# Mutations in a minibinder against a YhbY family RNA-binding protein

The starting design was a 78-residue helical minibinder, set against two helices and the adjoining loops of a YhbY family RNA-binding protein from Lactobacillaceae.

Target: MNFKTKQRKFLMSKAQTMKPIMQIGKMGLTETALEQLVQLIDKRELIKISLLQNTEVTGDEITEILRDFDPAIKVVQVIGSKVILYKKAPKESNRKISVELDSLR

Starting design: EFAAFARADLTIEEALELLAEAARRSPILRQFRVFVMYMFGRFGEDPEEAERYLRERMRRMPPVYERIEARRAARRAQ

A model of the two together, with the target as the first chain:
């Protein structure tokens, strides 16, 4: 399920000033980093991560694998060394960005 | 060989061992393995759910992996 133009623009605008929540090193996402990613995206709905220069996988590769394992995770943008991910929070009390996003049909 | 991973007659243990061995030679399969192992940790001691998950992964991973590796090979050839 892809974002509509207004929705994508809104998410990119929100993410533009965000600091990455984690950096992906040489080995890619570790189990520990993946656990942190899942916990943060489930609560914050929109996160930015960065890939260090020495990573053995690209942002496009990581995001393709992420989508395969959790289809609820959507890729907002992969640009340079940054990856911006969105997921509607499973817990209703954490749904803030998703509420506004869904109103933008 | 990753193609062996898709065989329907593998036990869960055999499939995980094949994935672990393949991950030693492929950064992409290493990344896939991290996700598989993470999900197995969430099933606890429910072997039926773990088997269903692994069977689905065995079916879905090979075409995704092949596509990614083809793009990687193309980048190296420049």
């Amino acid at each position: 399920m892809n974002f509509k133009t207004k929705q994508r623009k809104f998410l990119m605008s929100k993410a533009q000033t965000m600091k990455p929540i984690m950096q992906i090193g040489k080995m890619g996402l570790t189990e520990t980093a993946l656990e942190q990613l899942v916990q943060l995206i489930d609560k914050r709905e929109l996160i930015k991560i960065s890939l260090l220069q020495n990573t053995e996988v690209t942002g496009d590769e990581i995001t393709e694998i992420l989508r395969d394992f959790d289809p609820a995770i959507k890729v907002v943008q992969v640009i340079g060394s940054k990856v911006i991910l969105y997921k509607k929070a499973p817990k209703e009390s954490n749904r803030k960005i998703s509420v506004e996003l869904d109103s933008l049909r | 060989e990753f193609a062996a991973f898709a065989r329907a007659d593998l036990t869960i243990e055999e499939a995980l061992e094949l994935l672990a061995e393949a991950a030693r030679r492929s950064p992409i399969l290493r990344q896939f393995r991290v996700f598989v192992m993470y999900m197995f940790g969430r099933f606890g001691e429910d072997p039926e759910e773990a088997e269903r998950y692994l069977r689905e992964r065995m079916r879905r991973m090979p075409p995704v992996y092949e596509r990614i590796e083809a793009r990687r090979a193309a980048r190296r050839a420049q």

Binder helix 2 covered a hydrophobic patch formed by target Leu29, Leu34, Ile65 and Phe69. Helix 3 paired arginines with target Glu61, Glu64 and Asp68. All structures and changes in binding described here were computed, and none was measured. Every mutation was made in the binder.

## Design 1

The predicted effect of p.Pro27Thr, p.Tyr53Asp and p.Arg57Glu was strongly negative, and no reliable pose emerged. Pro27 had rested on target Glu56, Tyr53 on target Phe69, and Arg57 had formed a salt bridge with target Asp68. New carboxylates near Asp68 may have been repelled.

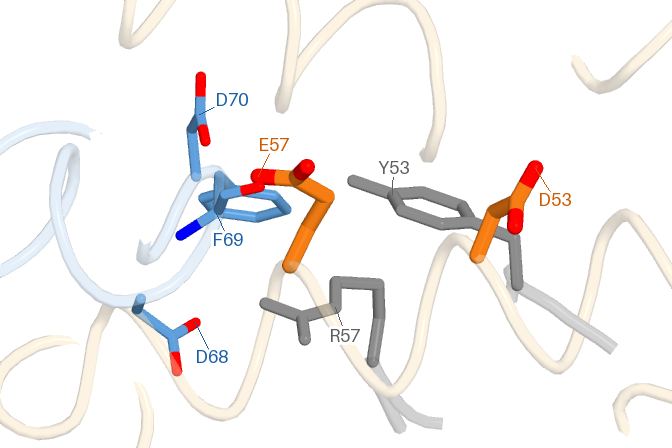
Mutations p.Arg57Glu and p.Tyr53Asp are overlaid on the earlier pose near target Asp68, Phe69 and Asp70, with old side chains gray, new ones orange and target residues blue. In every panel, a dashed line is a polar contact in that particular model; the text counts only contacts that most of the models share.

## Design 2

Together, p.Ala3Val and p.Met61Phe were computed to be favorable, giving a new running best. Loop position 3 stayed off the interface. In helix 3, Phe61 reached target Ile65, which methionine had not steadily touched, plausibly adding hydrophobic burial. Binder Phe32 lost its packing on Ile65, while Tyr38 replaced Tyr53 and Arg57 against target Phe69.

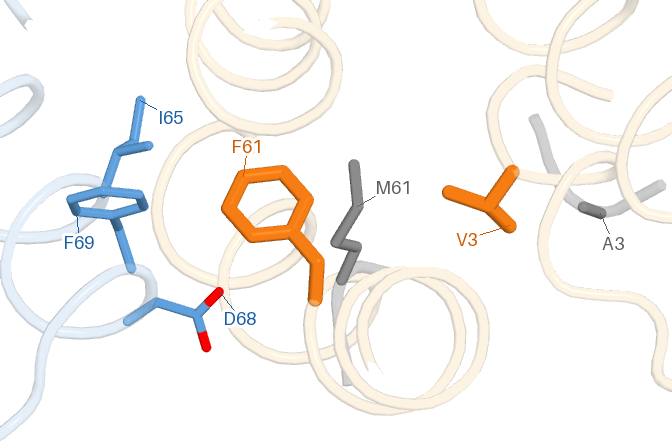
Mutations p.Met61Phe and p.Ala3Val are shown with target Ile65, Asp68 and Phe69.

## Design 3

For p.Phe35Val, p.Met39Leu and p.Ile68Leu, the predicted effect was positive, and all were carried forward. Phe35 had spanned the hydrophobic patch, whereas valine touched only target Phe69, on which Leu39 packed as methionine had. Leu68 kept target Glu61 and Glu64 but left Ile65. Binder Arg57 regained Phe69 and hydrogen-bonded to its backbone. The smaller valine may have let the helices settle differently, although no mutation was isolated.

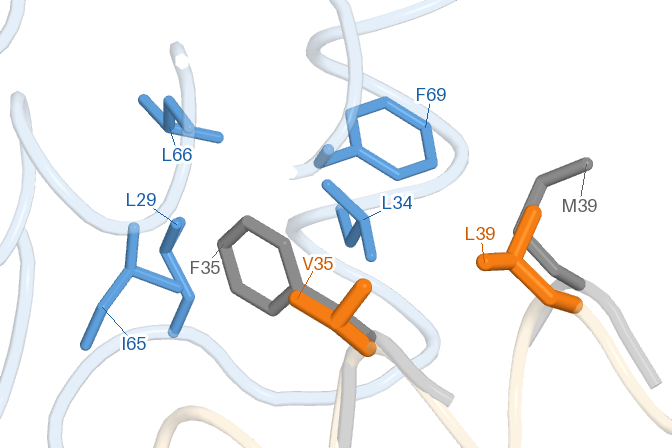
Mutations p.Phe35Val and p.Met39Leu are shown with target Leu29, Leu34, Ile65, Leu66 and Phe69.

## Design 4

The pair p.Leu39Asn and p.Val64Leu was computed to be unfavorable. Asn39 still touched target Phe69, but a polar amide probably suited that ring less well. Leu64 packed on target Asp68, which valine had only grazed, while binder Arg57 lost its hold on Phe69.

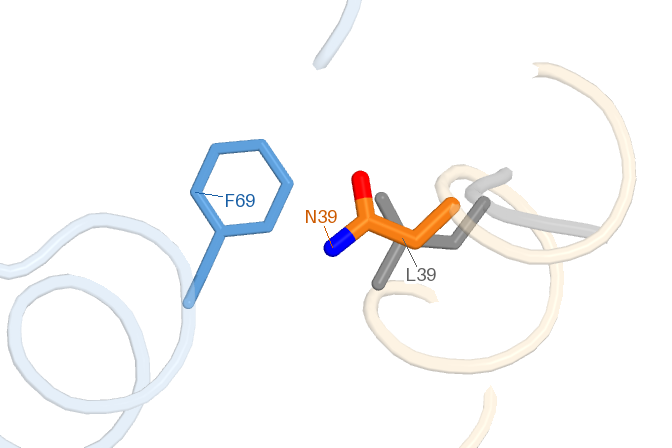
Mutation p.Leu39Asn is shown beside target Phe69.

## Design 5

Combining p.Glu45Gly with p.Arg57Lys had a large negative predicted effect. Loop position 45 contacted the target in neither form. Lys57 kept the hydrogen bond to the backbone of target Asp68, but lost the salt bridge and all contact with target Phe69. Binder Phe61 also left target Ile65, suggesting a wider shift that either mutation could have caused.

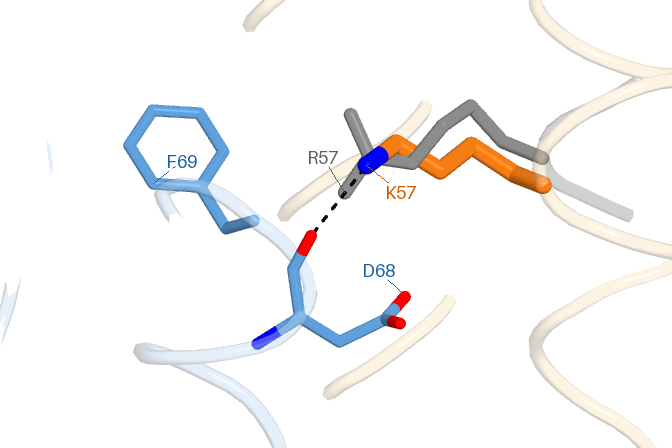
Mutation p.Arg57Lys is shown with target Asp68 and Phe69.

## Design 6

Mutations p.Ala8Pro, p.Phe32Ile and p.Val36Met were computed to be highly unfavorable, leaving the pose uncertain. Phe32 had only brushed target Ile65 and Asp68, and the other positions had no steady contact. Disturbed packing within the binder was one possible cause.

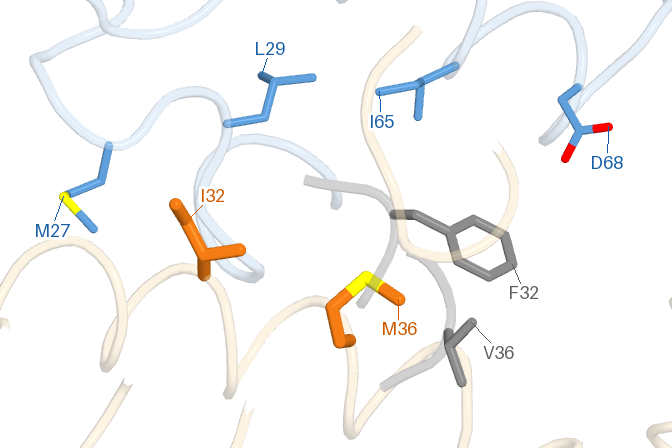
Mutations p.Phe32Ile and p.Val36Met are overlaid on the earlier pose near target Met27, Leu29, Ile65 and Asp68.

## Design 7

With p.Arg42Thr and p.Arg57Lys, the predicted effect was strongly negative, and the binder could not be placed reliably. Arg42 had lightly touched target Glu35, and Arg57 had held target Asp68 and Phe69. Threonine removed a positive charge from beside an acidic surface, which may have contributed.

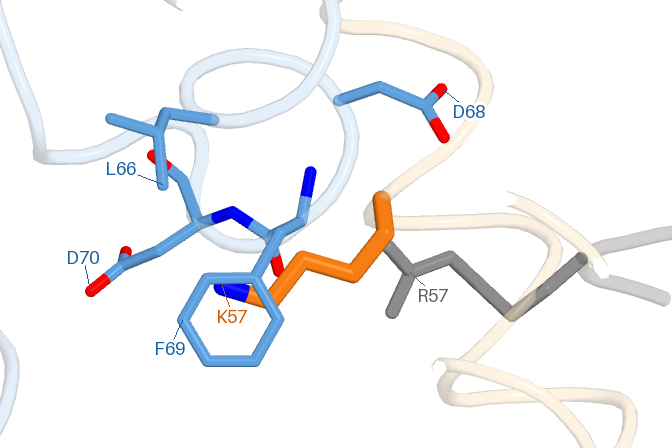
Mutation p.Arg57Lys is overlaid on the earlier pose near target Leu66, Asp68, Phe69 and Asp70.

## Design 8

The combination of p.Met37Ser, p.Tyr53Arg and p.Arg57Lys was computed to be very unfavorable and yielded no dependable pose. Met37 had grazed target Glu31, and Tyr53 no longer touched the target steadily. Only position 57 had held firm contacts, but its share of the loss could not be separated.

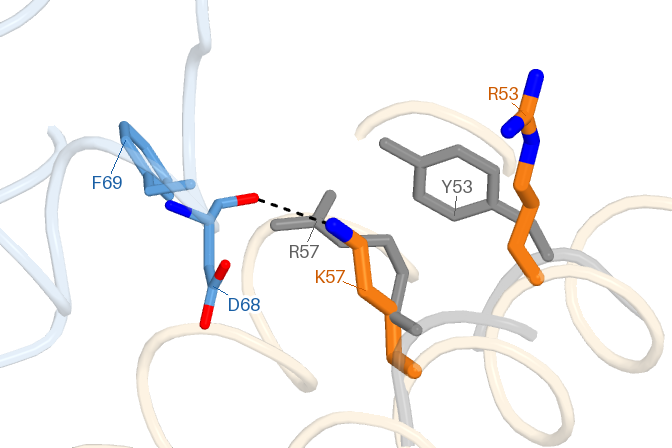
Mutations p.Arg57Lys and p.Tyr53Arg are shown with target Asp68 and Phe69.

## Design 9

A large negative effect was predicted for p.Arg30Ile with p.Met37Tyr, and no pose was well defined. Arg30 had lain against target Met27 and formed a salt bridge with target Glu56, which isoleucine could not do. Tyr37 added bulk near target Glu31.

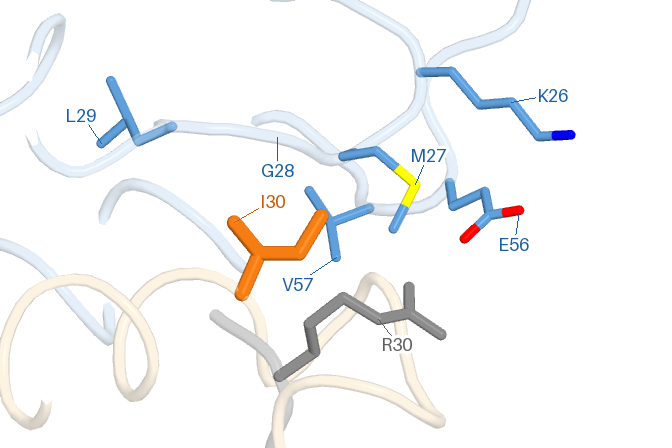
Mutation p.Arg30Ile is overlaid on the earlier pose near target Met27, Leu29 and Glu56.

## Design 10

The set p.Glu1Ser, p.Phe2Asp, p.Ala15Ser and p.Arg57Lys was computed to be favorable and became the running best. Positions 1 and 2 in the terminal loop, and 15 in helix 1, stayed off the interface. Lys57 gave up arginine's salt bridge and packing but hydrogen-bonded to the backbones of both target Asp68 and Phe69. The contacts did not explain the gain, but lysine alone evidently could not account for the losses in designs 5, 7 and 8.

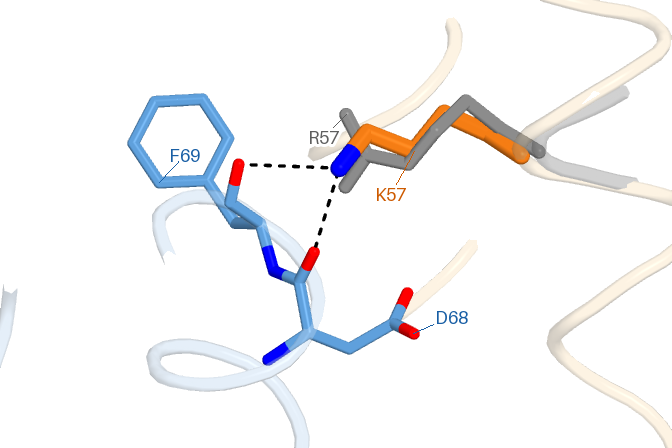
Mutation p.Arg57Lys is shown with target Asp68 and Phe69.

## Design 11

The predicted effect of p.Leu29Ala and p.Arg55Lys was strongly negative, with no trustworthy pose. Neither residue had steadily contacted the target. Shortening binder Leu29 may have weakened the support for helix 2.

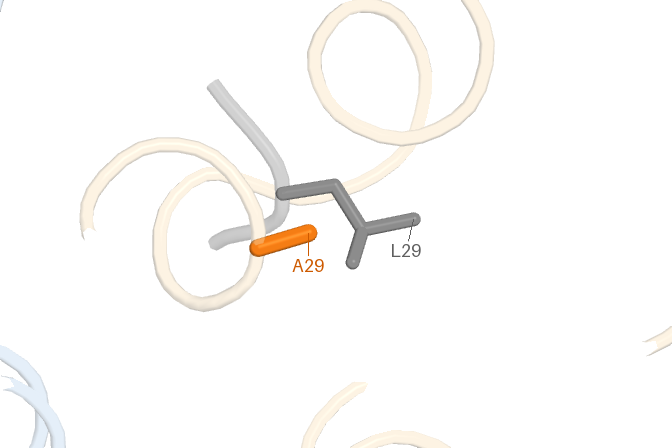
Mutation p.Leu29Ala is overlaid on the earlier pose, with no target residue near enough to draw.

## Design 12

Introducing p.Val64Ser and p.Arg67Ser was computed to be highly unfavorable, and the placement became uncertain. Val64 had brushed target Glu64 and Asp68, and Arg67 had formed a salt bridge with that glutamate. Serine offered neither charge nor reach, and may also have weakened helix 3.

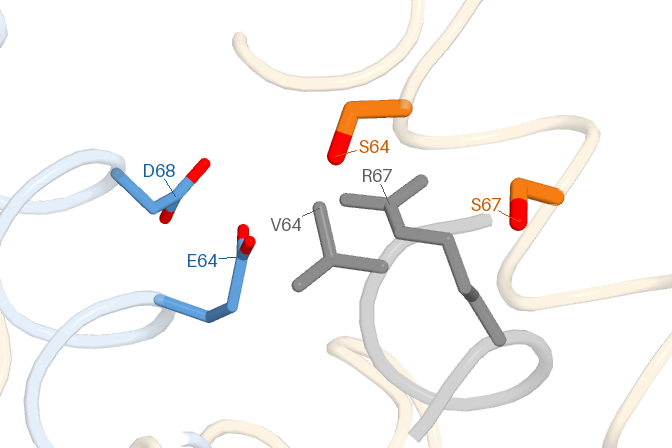
Mutations p.Val64Ser and p.Arg67Ser are overlaid on the earlier pose near target Glu64 and Asp68.

## Design 13

For p.Arg30Lys, p.Gln31Asn, p.Leu39Ile and p.Arg72Glu, the predicted effect was large and negative, with no reliable pose. Arg30 had paired with target Glu56, Gln31 had hydrogen-bonded to the backbone of target Leu29, and Leu39 had touched target Phe69. Arg72 had linked the backbone of target Glu56 with the carboxylate of Glu61. Charge reversal there and the shorter reach of Asn31 were both plausible causes.

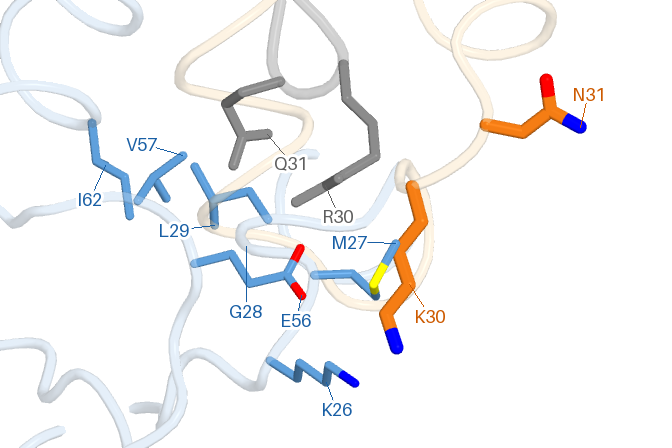
Mutations p.Gln31Asn and p.Arg30Lys are overlaid on the earlier pose near target Met27, Gly28, Leu29 and Glu56.

## Design 14

Mutations p.Leu29Ala, p.Val36Met and p.Gly41Ala were computed to be very unfavorable, leaving the pose unresolved. None of these helix 2 positions had steady target contacts. As in designs 6 and 11, which each shared a mutation with this one, the binder's own packing may have suffered.

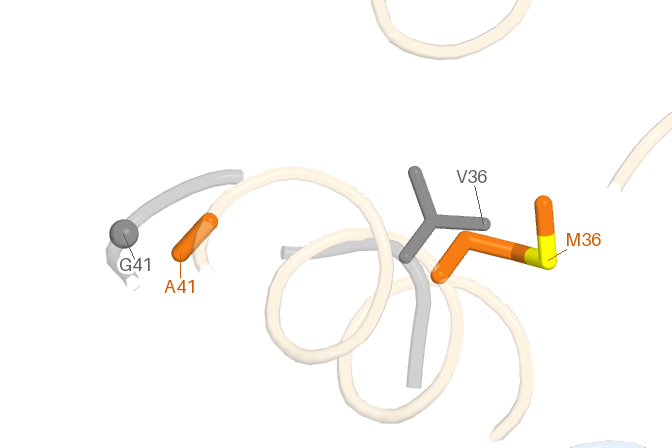
Mutations p.Gly41Ala and p.Val36Met are shown, with no target residue near enough to draw.

## Design 15

A strongly negative effect was predicted for p.Arg71Tyr with p.Arg75Lys. The arginines had formed salt bridges with target Glu64 and Glu61, respectively, and neither replacement made steady contact, although lysine kept the charge. New contacts from binder Gln31 and Val34 to the target loops apparently did not compensate.

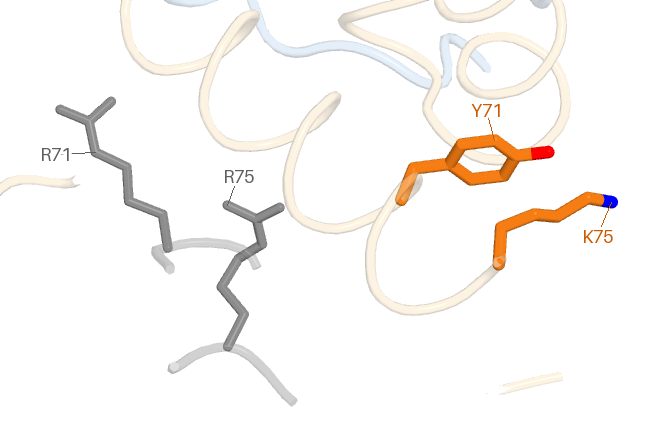
Mutations p.Arg75Lys and p.Arg71Tyr are shown with the old binder overlaid on the new pose and no target residue near enough to draw.

## Design 16

Together, p.Asp2Phe, p.Met37Ser, p.Phe61Met and p.Leu68Ile were computed to be unfavorable. Position 2 stayed off the interface, Ser37 gained a hydrogen bond to target Glu31, and Ile68 regained target Ile65. Met61 lost the phenylalanine's packing on Ile65, which, alongside design 2, suggested that the ring was useful.

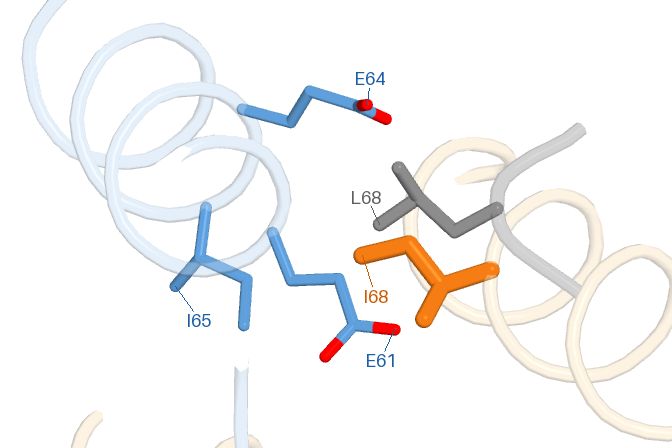
Mutation p.Leu68Ile is shown with target Glu61, Glu64 and Ile65.

## Design 17

The predicted effect of p.Arg30Ser and p.Arg42Tyr was strongly negative, and no dependable pose emerged. In the running best, Arg30 paired with target Glu56 and Arg42 with target Glu35. Neutral replacements could form neither salt bridge, probably loosening helix 2 at both ends.

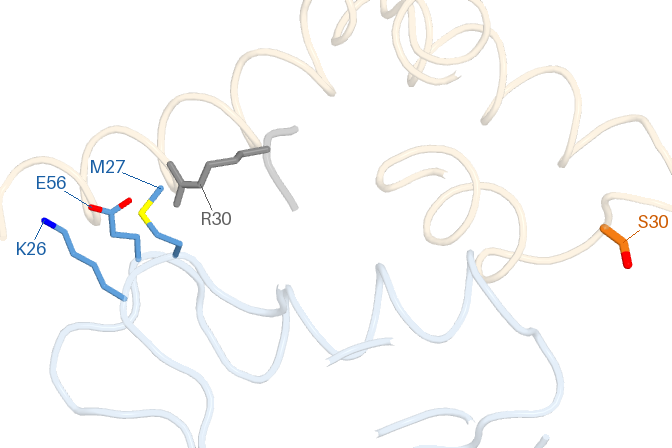
Mutation p.Arg30Ser is overlaid on the earlier pose near target Lys26, Met27 and Glu56.

## The final design and what the target favors

Design 10, which also carried the mutations of designs 2 and 3, was the best overall. Its interface was modelled with confidence, and its predicted binding was far better than that of the starting design.

Final design: SDVAFARADLTIEESLELLAEAARRSPILRQFRVVVMYLFGRFGEDPEEAERYLREKMRRFPPVYERLEARRAARRAQ

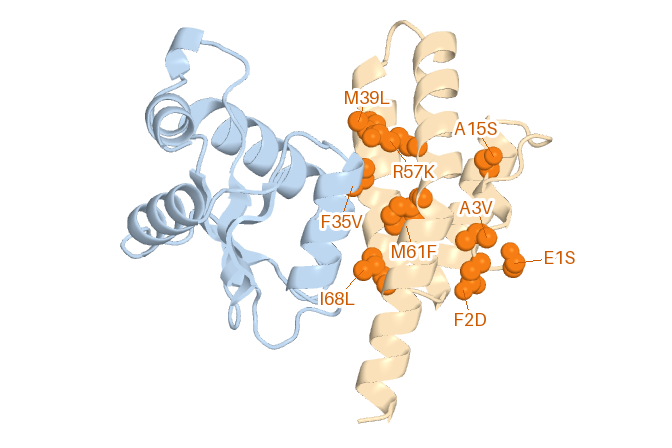
The whole final complex is shown with the target pale blue, the binder pale orange and side chains that differ from the start as orange spheres.

The predictions favored a hydrophobic center ringed by positive charge, although mutations were only tested in groups. Binder Val35, Leu39 and Tyr38 covered target Phe69, Phe61 rested on target Ile65, and Leu68 lay along target Glu61 and Glu64. Gln31 reached the backbone of target Leu29, and lysine or arginine at position 57 reached the backbones of target Asp68 and Phe69. Arginine was favored at position 30 for target Glu56, at 42 for Glu35, at 67 and 71 for Glu64, and at 72 and 75 for Glu61.

The predictions argued against removing those arginines, placing acids at positions 57 or 72, or making position 39 polar. They also suggested preserving binder Leu29 and Val36, which may support helix 2 without steadily touching the target.